Engineer: What surface does this nanobody cover? The target is a FaeA/PapI family transcriptional regulator from Enterobacterales.

Target sequence: MEGCNKGKQDNYSVIIDVIKYKFYCGEQWVSTRQIADAANMTIYQARQYLMSLSDAGVVIRAGGGKGGKVRWSLNY

Starting nanobody: EVQLVESGGGLVQTGDSLRLSCAASGSISDADFMAWFRQAPGKQRELVARVNKDGSTDYADFAKVRFTISRDTAKQTVYLQMSSLRPEDTAVYYCAVFLGVKAYWGQGTQVTVSS

Folding the sequences together gives this model.
């Protein structure tokens, strides 16, 4: 682990960091599965945190209509 | 259950400073993160700043230079120090605490910046 602060990172910060990293790599929209895998959590856990972030306006939820997959981006 | 009450808002002039306070009725020591949001009339609510569980902070681009978030867990309080205020900072400012998958919100405090 680089950049050692002593504390453990909360799950919200892990998720936000994943989305930021994917954006840096050229992926504006990230699926729930991609986030869950990268953050080492279940899809159910990731969805719960992402819904809370979306309700707060931290992330934008897109897709899910017309049979599309739900995707996430930061609310810049 | 956590109850939050914001204070410190008001009418100020361009260039002024304000300090917002958010007092919690329950313990916030276990919070995953604490944050300030704002919502201007006709706009969506947006993140201003957050302080994470590990003590690190993140800011929206518009806030990075002019605003500082901090917390005092002994006083159960989260602060937002705002400086060099501009008319576009006019909004209702909300405090939030994220604990597990739940978010707890205050009623908001109005900040109005006149030119």
């Amino acid at each position: 682990m680089e950049g050692c602060n002593k504390g453990k990172q909360d799950n919200y910060s892990v998720i936000i960091d994943v989305i930021k990293y994917k954006f840096y790599c050229g992926e504006q929209w990230v699926s729930t599965r991609q986030i869950a895998d990268a953050a080492n959590m279940t899809i159910y856990q990731a969805r719960q945190y992402l819904m809370s972030l979306s309700d707060a306006g931290v992330v934008i939820r897109a897709g899910g209509g017309k049979g599309g997959k739900v995707r996430w981006s930061l609310n810049y | 259950e956590v109850q939050l009450v914001e204070s410190g808002g008001g009418l100020v002039q361009t260039g002024d400073s304000l300090r917002l306070s958010c007092a919690a009725s329950g313990s916030i020591s276990d919070a995953d993160f604490m944050a300030w949001f704002r919502q201007a009339p006709g706009k969506q609510r947006e993140l201003v700043a957050r302080v994470n569980k590990d003590g690190s902070t993140d800011y929206a681009d518009f806030a990075k230079v002019r605003f500082t978030i901090s917390r005092d867990t002994a006083k159960q309080t989260v602060y937002l120090q705002m400086s060099s205020l501009r008319p576009e900072d006019t909004a209702v400012y909300y405090c939030a605490v994220f604990l597990g998958v739940k978010a707890y919100w205050g009623q908001g405090t109005q900040v109005t910046v006149s030119s």

Analyst: It covers a largely helical patch that includes the target's Tyr12, Ser13, Tyr49, Ser52 and Ala56, with the loop residue Asp10 alongside. Numbering runs sequentially along each chain, without an antibody scheme. All structures and effects here come from prediction and scoring, and none is experimentally confirmed.

Engineer: The first candidate carries Asp30→Asn + Asn52→Lys in the binder. How does it fare?

Analyst: The modelled interface improves, making this the current lead. Position 30 in CDR1 has no steady contact either way. In CDR2, Asn52 hydrogen-bonds to the target's Ser13, whereas lysine only grazes Ser13 and Asp10. Binder Phe33 also loses target Leu53, and binder Arg45 its bond to target Ala56. The gain may be electrostatic: lysine could suit Asp10, and binder Arg50 no longer sits near the like-charged target Lys20.

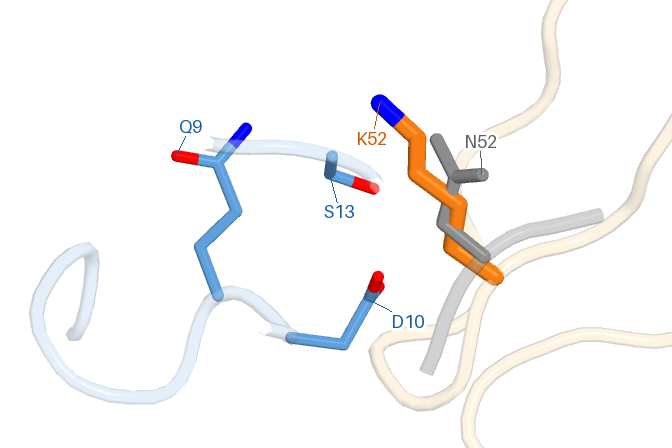
Asn52→Lys near target Gln9, Asp10 and Ser13, with the old side chain gray, the new orange and the target blue. The close-ups each come from a single predicted structure, whose polar contacts are dashed; some don't hold up in repeat predictions, and the text doesn't count them.

Engineer: What about Lys52→Phe + Leu99→Met + Val101→Ile?

Analyst: It is far inferior by the score. In the lead's CDR3, Val101 rests against the target's Gln48 and Tyr49 and bonds to Ser52 through its backbone, while Leu99 has no steady partner. The candidate has no reliable binding pose, so its new contacts are unknown.

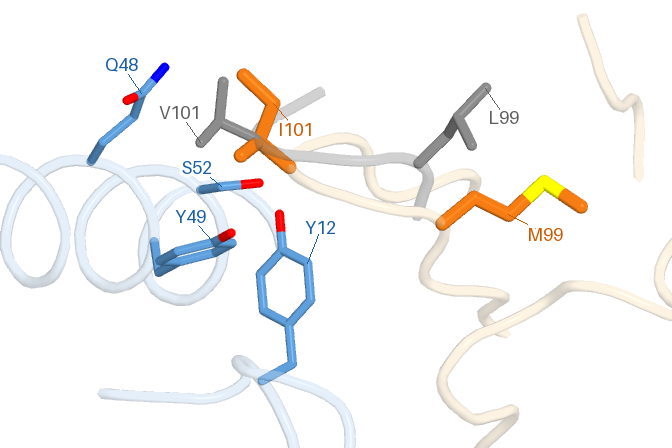
Val101→Ile and Leu99→Met with target Tyr12, Gln48, Tyr49 and Ser52.

Engineer: And Asp32→Gly + Arg50→His?

Analyst: The modelled interface deteriorates sharply, with no dependable pose. Binder Asp32 lies against target Asp10 and Tyr12, despite sharing Asp10's charge, and Arg50 hydrogen-bonds to target Ser13. Glycine removes the packing side chain, and histidine may be too short for the bond.

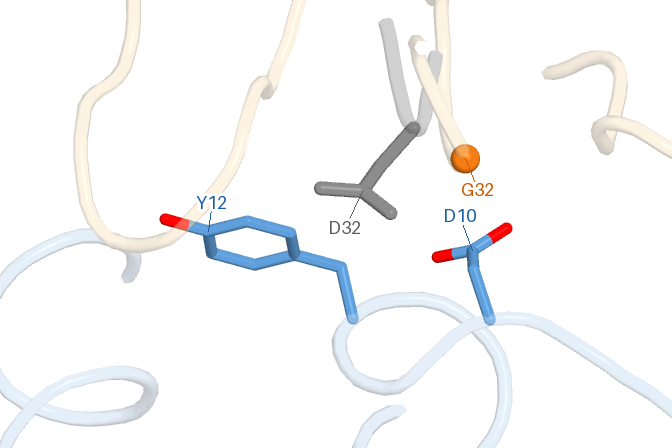
Asp32→Gly beside target Asp10 and Tyr12.

Engineer: How does Lys52→Asn + Phe98→Leu + Val101→Ile compare?

Analyst: It is computed to be strongly unfavorable, and its placement is uncertain. Asn52 is compatible with a pose in the starting design, so suspicion shifts toward CDR3. There Phe98 contacts the target's Tyr12 and Ala56, which leucine may cover less well.

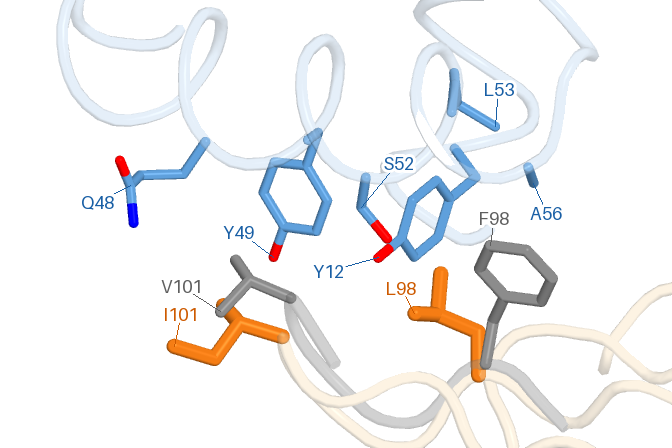
Val101→Ile and Phe98→Leu, overlaid on the lead's pose, near target Tyr12, Tyr49 and Ala56.

Engineer: What does Asp32→His + Ala103→Gln do?

Analyst: The modelled interface deteriorates badly. Histidine removes the charge repulsion with target Asp10, yet no credible pose emerges. It may fit poorly against Tyr12, or glutamine may crowd the target's Ser52, which Ala103 in CDR3 only brushes.

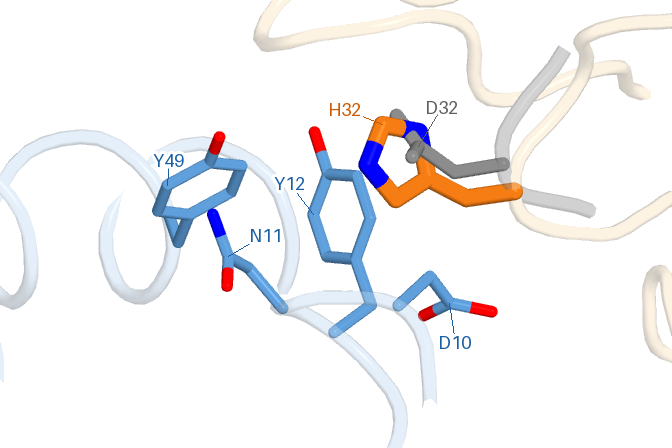
Asp32→His near target Asp10, Tyr12 and Tyr49.

Engineer: Next is Arg50→Tyr + Phe98→Leu + Ala103→Asn.

Analyst: By the score it is much inferior, and the pose is unresolved. It alters both the arginine that bonds to target Ser13 and the ring against target Tyr12. Either could matter, as could the larger residue at 103.

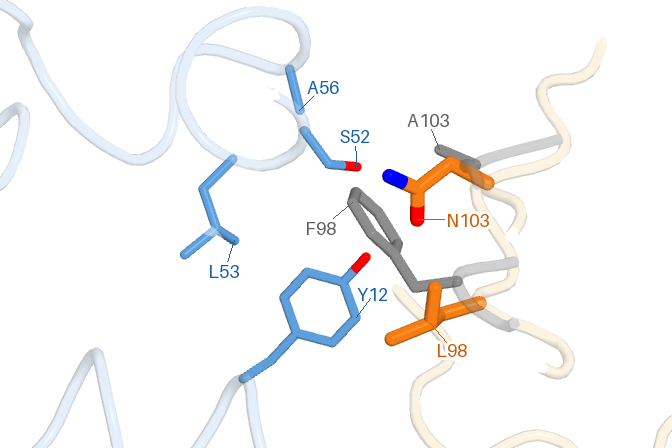
Phe98→Leu and Ala103→Asn, overlaid on the lead's pose, near target Tyr12, Ser52 and Ala56.

Engineer: And with Asp32→Trp + Gly100→Ser?

Analyst: That pair is computed to be highly unfavorable, leaving no trustworthy pose. Gly100 in CDR3 hydrogen-bonds to the target's Tyr12 through its backbone, and a side chain might disturb that close approach. Tryptophan also adds considerable bulk beside the same tyrosine.

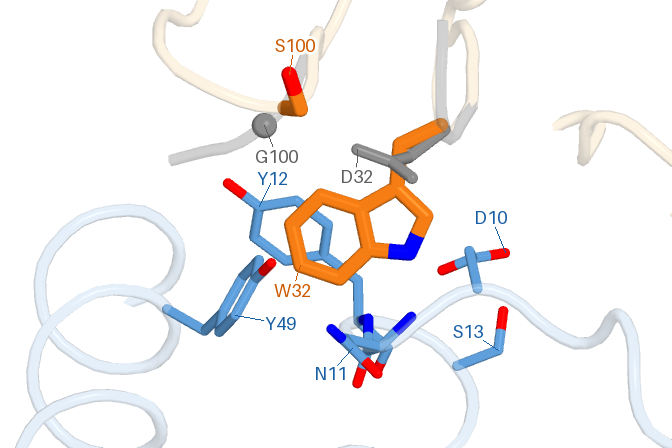
Asp32→Trp and Gly100→Ser, overlaid on the lead's pose, near target Asp10, Tyr12 and Tyr49.

Engineer: What happens with Lys52→Arg + Phe98→Tyr + Ala103→Pro?

Analyst: The modelled interface deteriorates greatly, and the binder has no clear placement. Arginine keeps the charge and tyrosine the ring, but the added hydroxyl may not suit the nonpolar contact with target Ala56. Proline's role cannot be separated here.

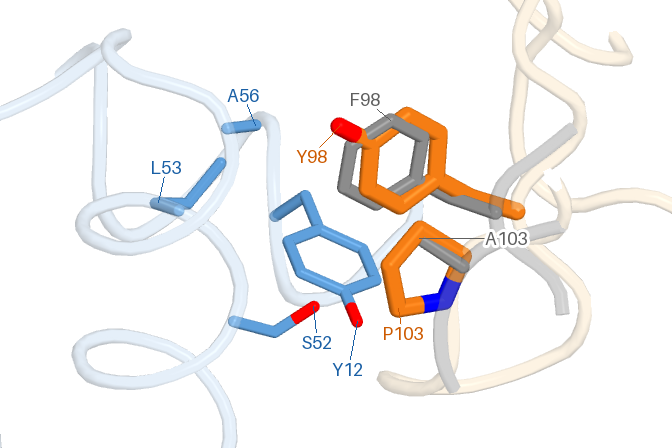
Phe98→Tyr and Ala103→Pro, overlaid on the lead's pose, near target Tyr12, Ser52 and Ala56.

Engineer: How about Phe98→Asn + Gly100→Val?

Analyst: It comes out far inferior by the score, without a settled pose. Both original residues engage the target's Tyr12. Asparagine gives up the aromatic surface, and branched valine restricts the backbone where glycine makes its bond.

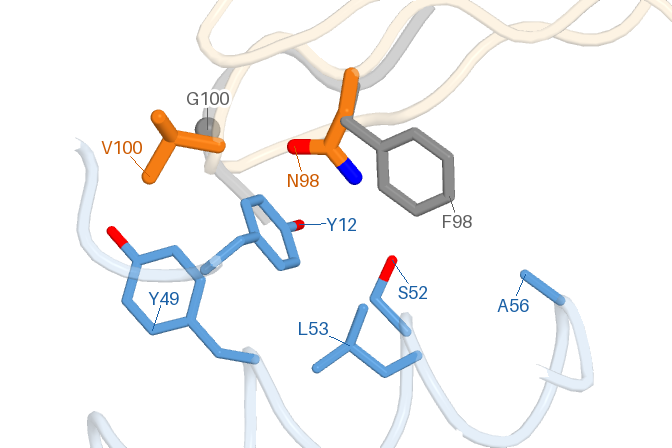
Phe98→Asn and Gly100→Val, overlaid on the lead's pose, near target Tyr12, Tyr49 and Ala56.

Engineer: And Val101→Ile + Lys102→Leu?

Analyst: This is computed to be very unfavorable, with no reliable pose. Isoleucine adds just one carbon against target Gln48 and Tyr49, and Lys102 in CDR3 only skims target Tyr12 and Ser52. Those contacts do not explain so large a drop.

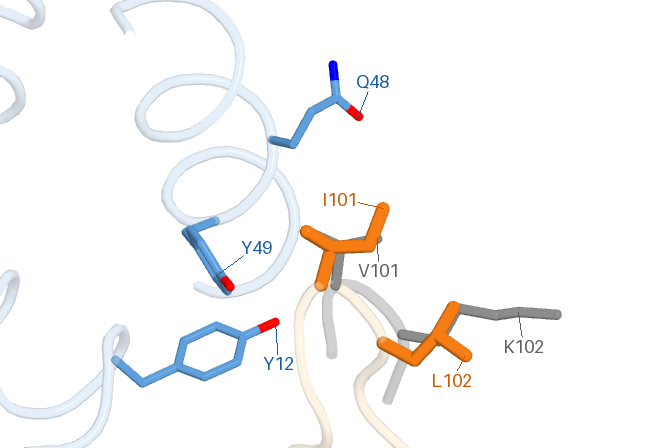
Val101→Ile and Lys102→Leu near target Tyr12, Gln48 and Tyr49.

Engineer: What of Lys52→Asn + Val101→Gly + Ala103→Met?

Analyst: The modelled interface deteriorates severely, and the pose is in doubt. Glycine removes the side chain facing the target's Gln48 and Tyr49 and may loosen the loop, while methionine adds bulk near target Ser52.

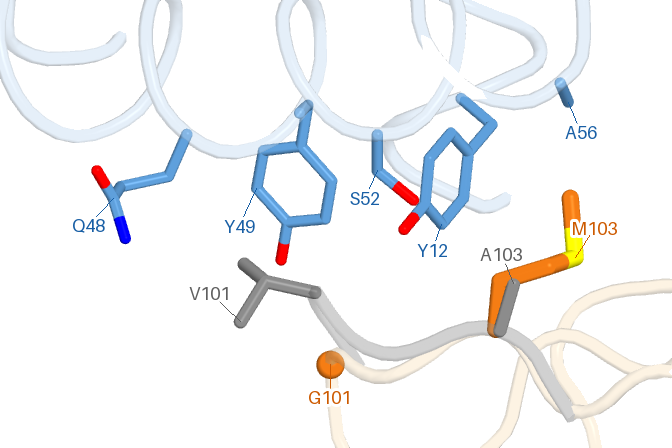
Val101→Gly and Ala103→Met, overlaid on the lead's pose, near target Gln48, Tyr49 and Ser52.

Engineer: How does Lys53→Arg + Val101→Ile + Ala103→Pro fare?

Analyst: It is superior by the score and becomes the current lead. Ile101 keeps valine's contacts and adds a backbone hydrogen bond to target Tyr12, while framework Arg45 regains its bond to the backbone of target Ala56. Position 53 in CDR2 has no steady contact before or after, and Pro103 brushes target Ser52 as alanine does. Proline may stiffen CDR3, but no single replacement earns the credit. Ile101 and Pro103 both appear in poor candidates too, so context evidently matters.

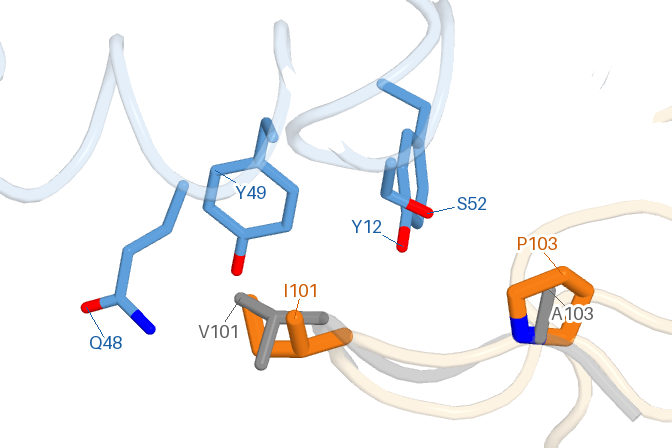
Val101→Ile and Ala103→Pro with target Tyr12, Gln48, Tyr49 and Ser52.

Engineer: From that lead, what about Arg53→Lys + Ile101→Leu + Pro103→Ala?

Analyst: The modelled interface deteriorates steeply, with no convincing pose. This candidate is simply the previous lead with leucine in place of Val101, which implicates the leucine. Valine and isoleucine branch nearer the backbone, a shape that may better suit target Gln48 and Tyr49.

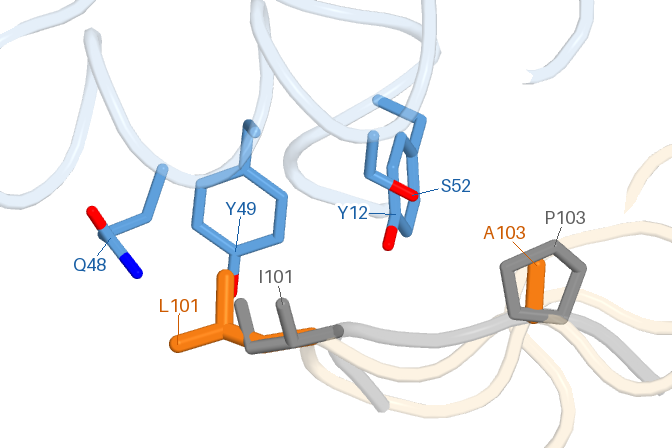
Ile101→Leu and Pro103→Ala with target Tyr12, Gln48, Tyr49 and Ser52.

Engineer: And Ser56→Gly + Ile101→Asp?

Analyst: It is computed to be markedly unfavorable and cannot be placed confidently. Binder Ser56 in CDR2 has no steady contact, so the likelier cause is a charge replacing the hydrophobic side chain against target Tyr49.

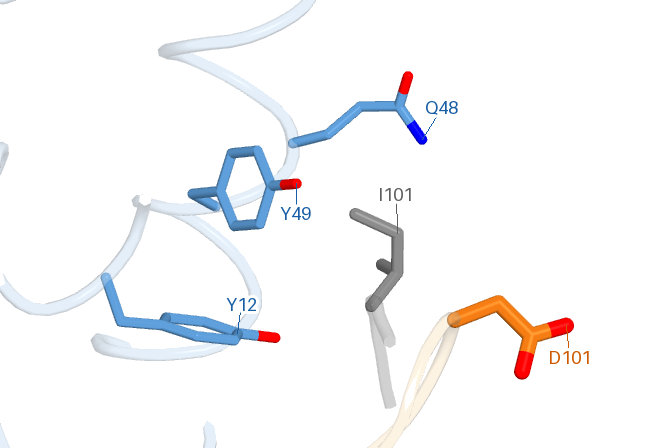
Ile101→Asp, overlaid on the lead's pose, near target Tyr12, Gln48 and Tyr49.

Engineer: What does Asp32→Asn + Phe98→Gly + Gly100→Asn give?

Analyst: A far inferior score and an undetermined pose. All three positions touch the target's Tyr12 in the lead. Any benefit from neutralizing Asp32 could be swamped by losing the ring at 98 or constraining the backbone at 100.

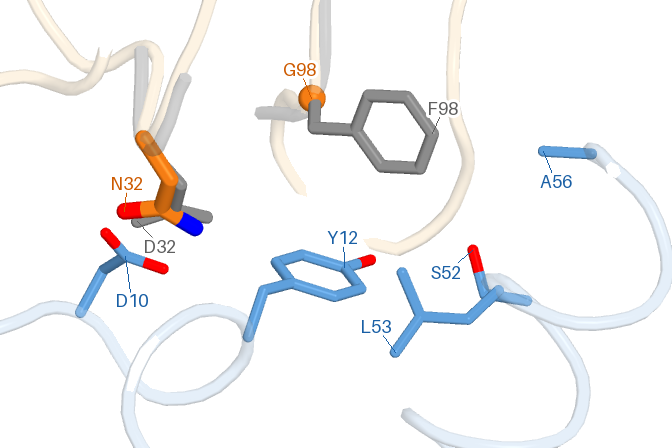
Asp32→Asn and Phe98→Gly, overlaid on the lead's pose, near target Asp10, Tyr12 and Ala56.

Engineer: How about Phe33→Gln + Phe98→Asn + Gly100→Pro?

Analyst: The modelled interface deteriorates drastically, leaving no firm pose. Phe33 in CDR1 and Phe98 both lie against target Tyr12, and both become polar. Proline also lacks the backbone NH and flexibility that glycine offers.

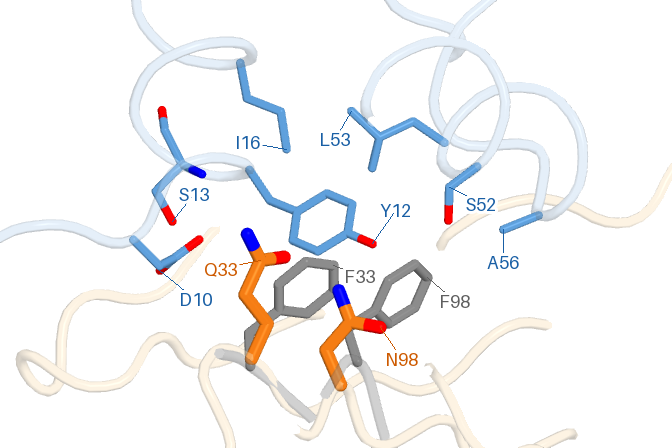
Phe98→Asn and Phe33→Gln, overlaid on the lead's pose, near target Tyr12, Leu53 and Ala56.

Engineer: And Lys52→Phe + Leu99→Met + Pro103→Ser?

Analyst: Strongly unfavorable, as computed, with no dependable pose. Lys52 lightly touches the target's Gln9, Asp10 and Ser13, a polar spot that may not suit phenylalanine. However, Phe52 comes with Met99 both times, and here the proline near target Ser52 goes too.

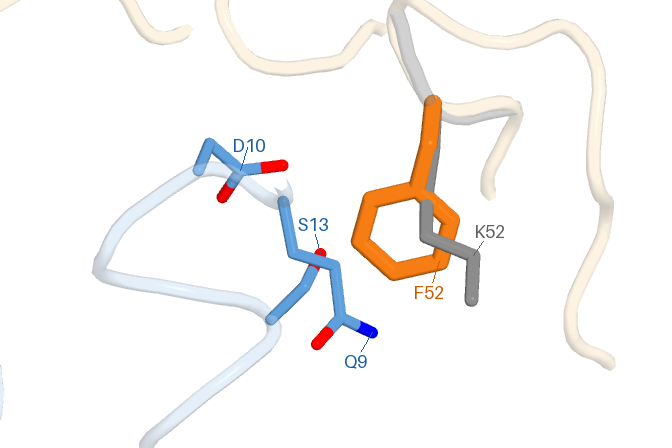
Lys52→Phe, overlaid on the lead's pose, near target Gln9, Asp10 and Ser13.

Engineer: What about Phe33→Arg + Asp54→Leu?

Analyst: It is much inferior by the score, and its placement is unreliable. Asp54 in CDR2 only grazes target Glu2, so trading the ring against target Tyr12 for a flexible, charged side chain seems the likelier cause.

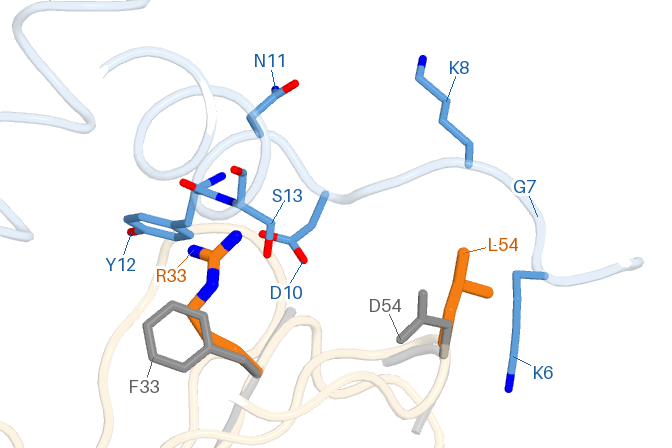
Phe33→Arg and Asp54→Leu, overlaid on the lead's pose, near target Lys8, Asp10 and Tyr12.

Engineer: And Met34→Thr + Leu99→Lys?

Analyst: The modelled interface improves, and this becomes the current lead. Neither position, in CDR1 and CDR3 respectively, has a steady target contact before or after. Elsewhere, binder Phe33 regains target Leu53, and binder Asp58 now packs against and hydrogen-bonds to target Tyr76. The replacements may act indirectly through loop shape, but the contacts do not show how.

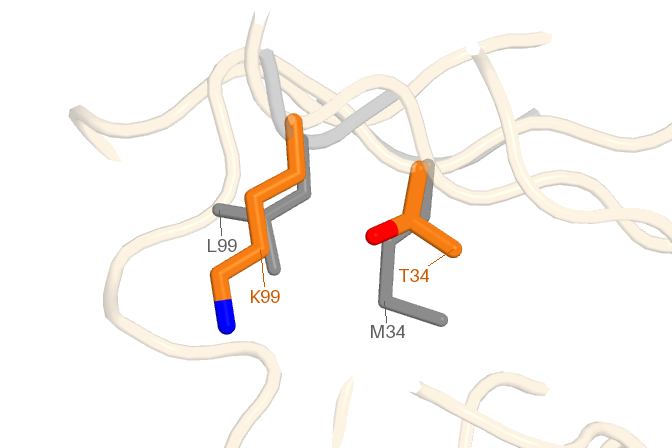
Met34→Thr and Leu99→Lys, with no target residue close enough to be drawn.

Engineer: Which design is best overall?

Analyst: That last lead, which is far superior to the start by the score and has a confidently predicted interface. It carries Asp30→Asn + Met34→Thr + Asn52→Lys + Lys53→Arg + Leu99→Lys + Val101→Ile + Ala103→Pro.

Final nanobody: EVQLVESGGGLVQTGDSLRLSCAASGSISNADFTAWFRQAPGKQRELVARVKRDGSTDYADFAKVRFTISRDTAKQTVYLQMSSLRPEDTAVYYCAVFKGIKPYWGQGTQVTVSS

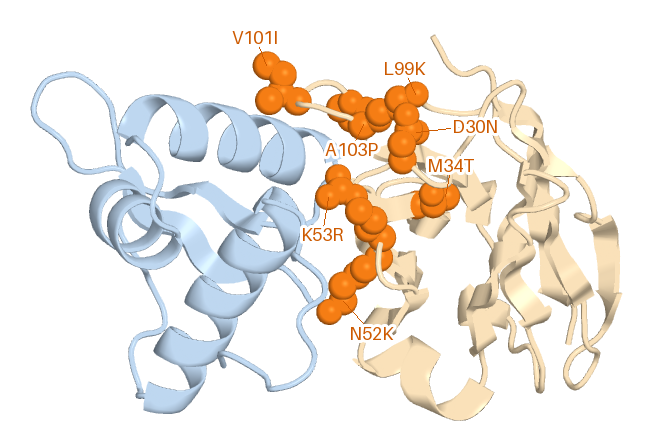
The final complex, with the target pale blue, the binder pale orange and side chains that differ from the start as orange spheres.

Engineer: So what does this target want from a binder?

Analyst: The predictions favor surrounding target Tyr12 with phenylalanines at binder positions 33 and 98, Asp32 and a backbone-bonding glycine at 100. Position 101 suits isoleucine or valine against target Gln48 and Tyr49, with a backbone bond to Ser52. In CDR2, Arg50 bonds to target Ser13, and Asp58 forms a salt bridge with target Lys20 and a hydrogen bond with Tyr76.

The framework contributes too, although no candidate varies it. Phe37 and Trp105 cover target Ala56, Arg45 bonds to the backbone of target Asp55 and Ala56, and Leu47 and Ala60 meet target Tyr76.

The predictions argue against replacing either phenylalanine, Asp32 or Arg50, adding a side chain at 100, or putting leucine, glycine or aspartate at 101. Most of these warnings are inferred from combined replacements. The favorable candidates preserve that core and mostly change positions with little direct contact.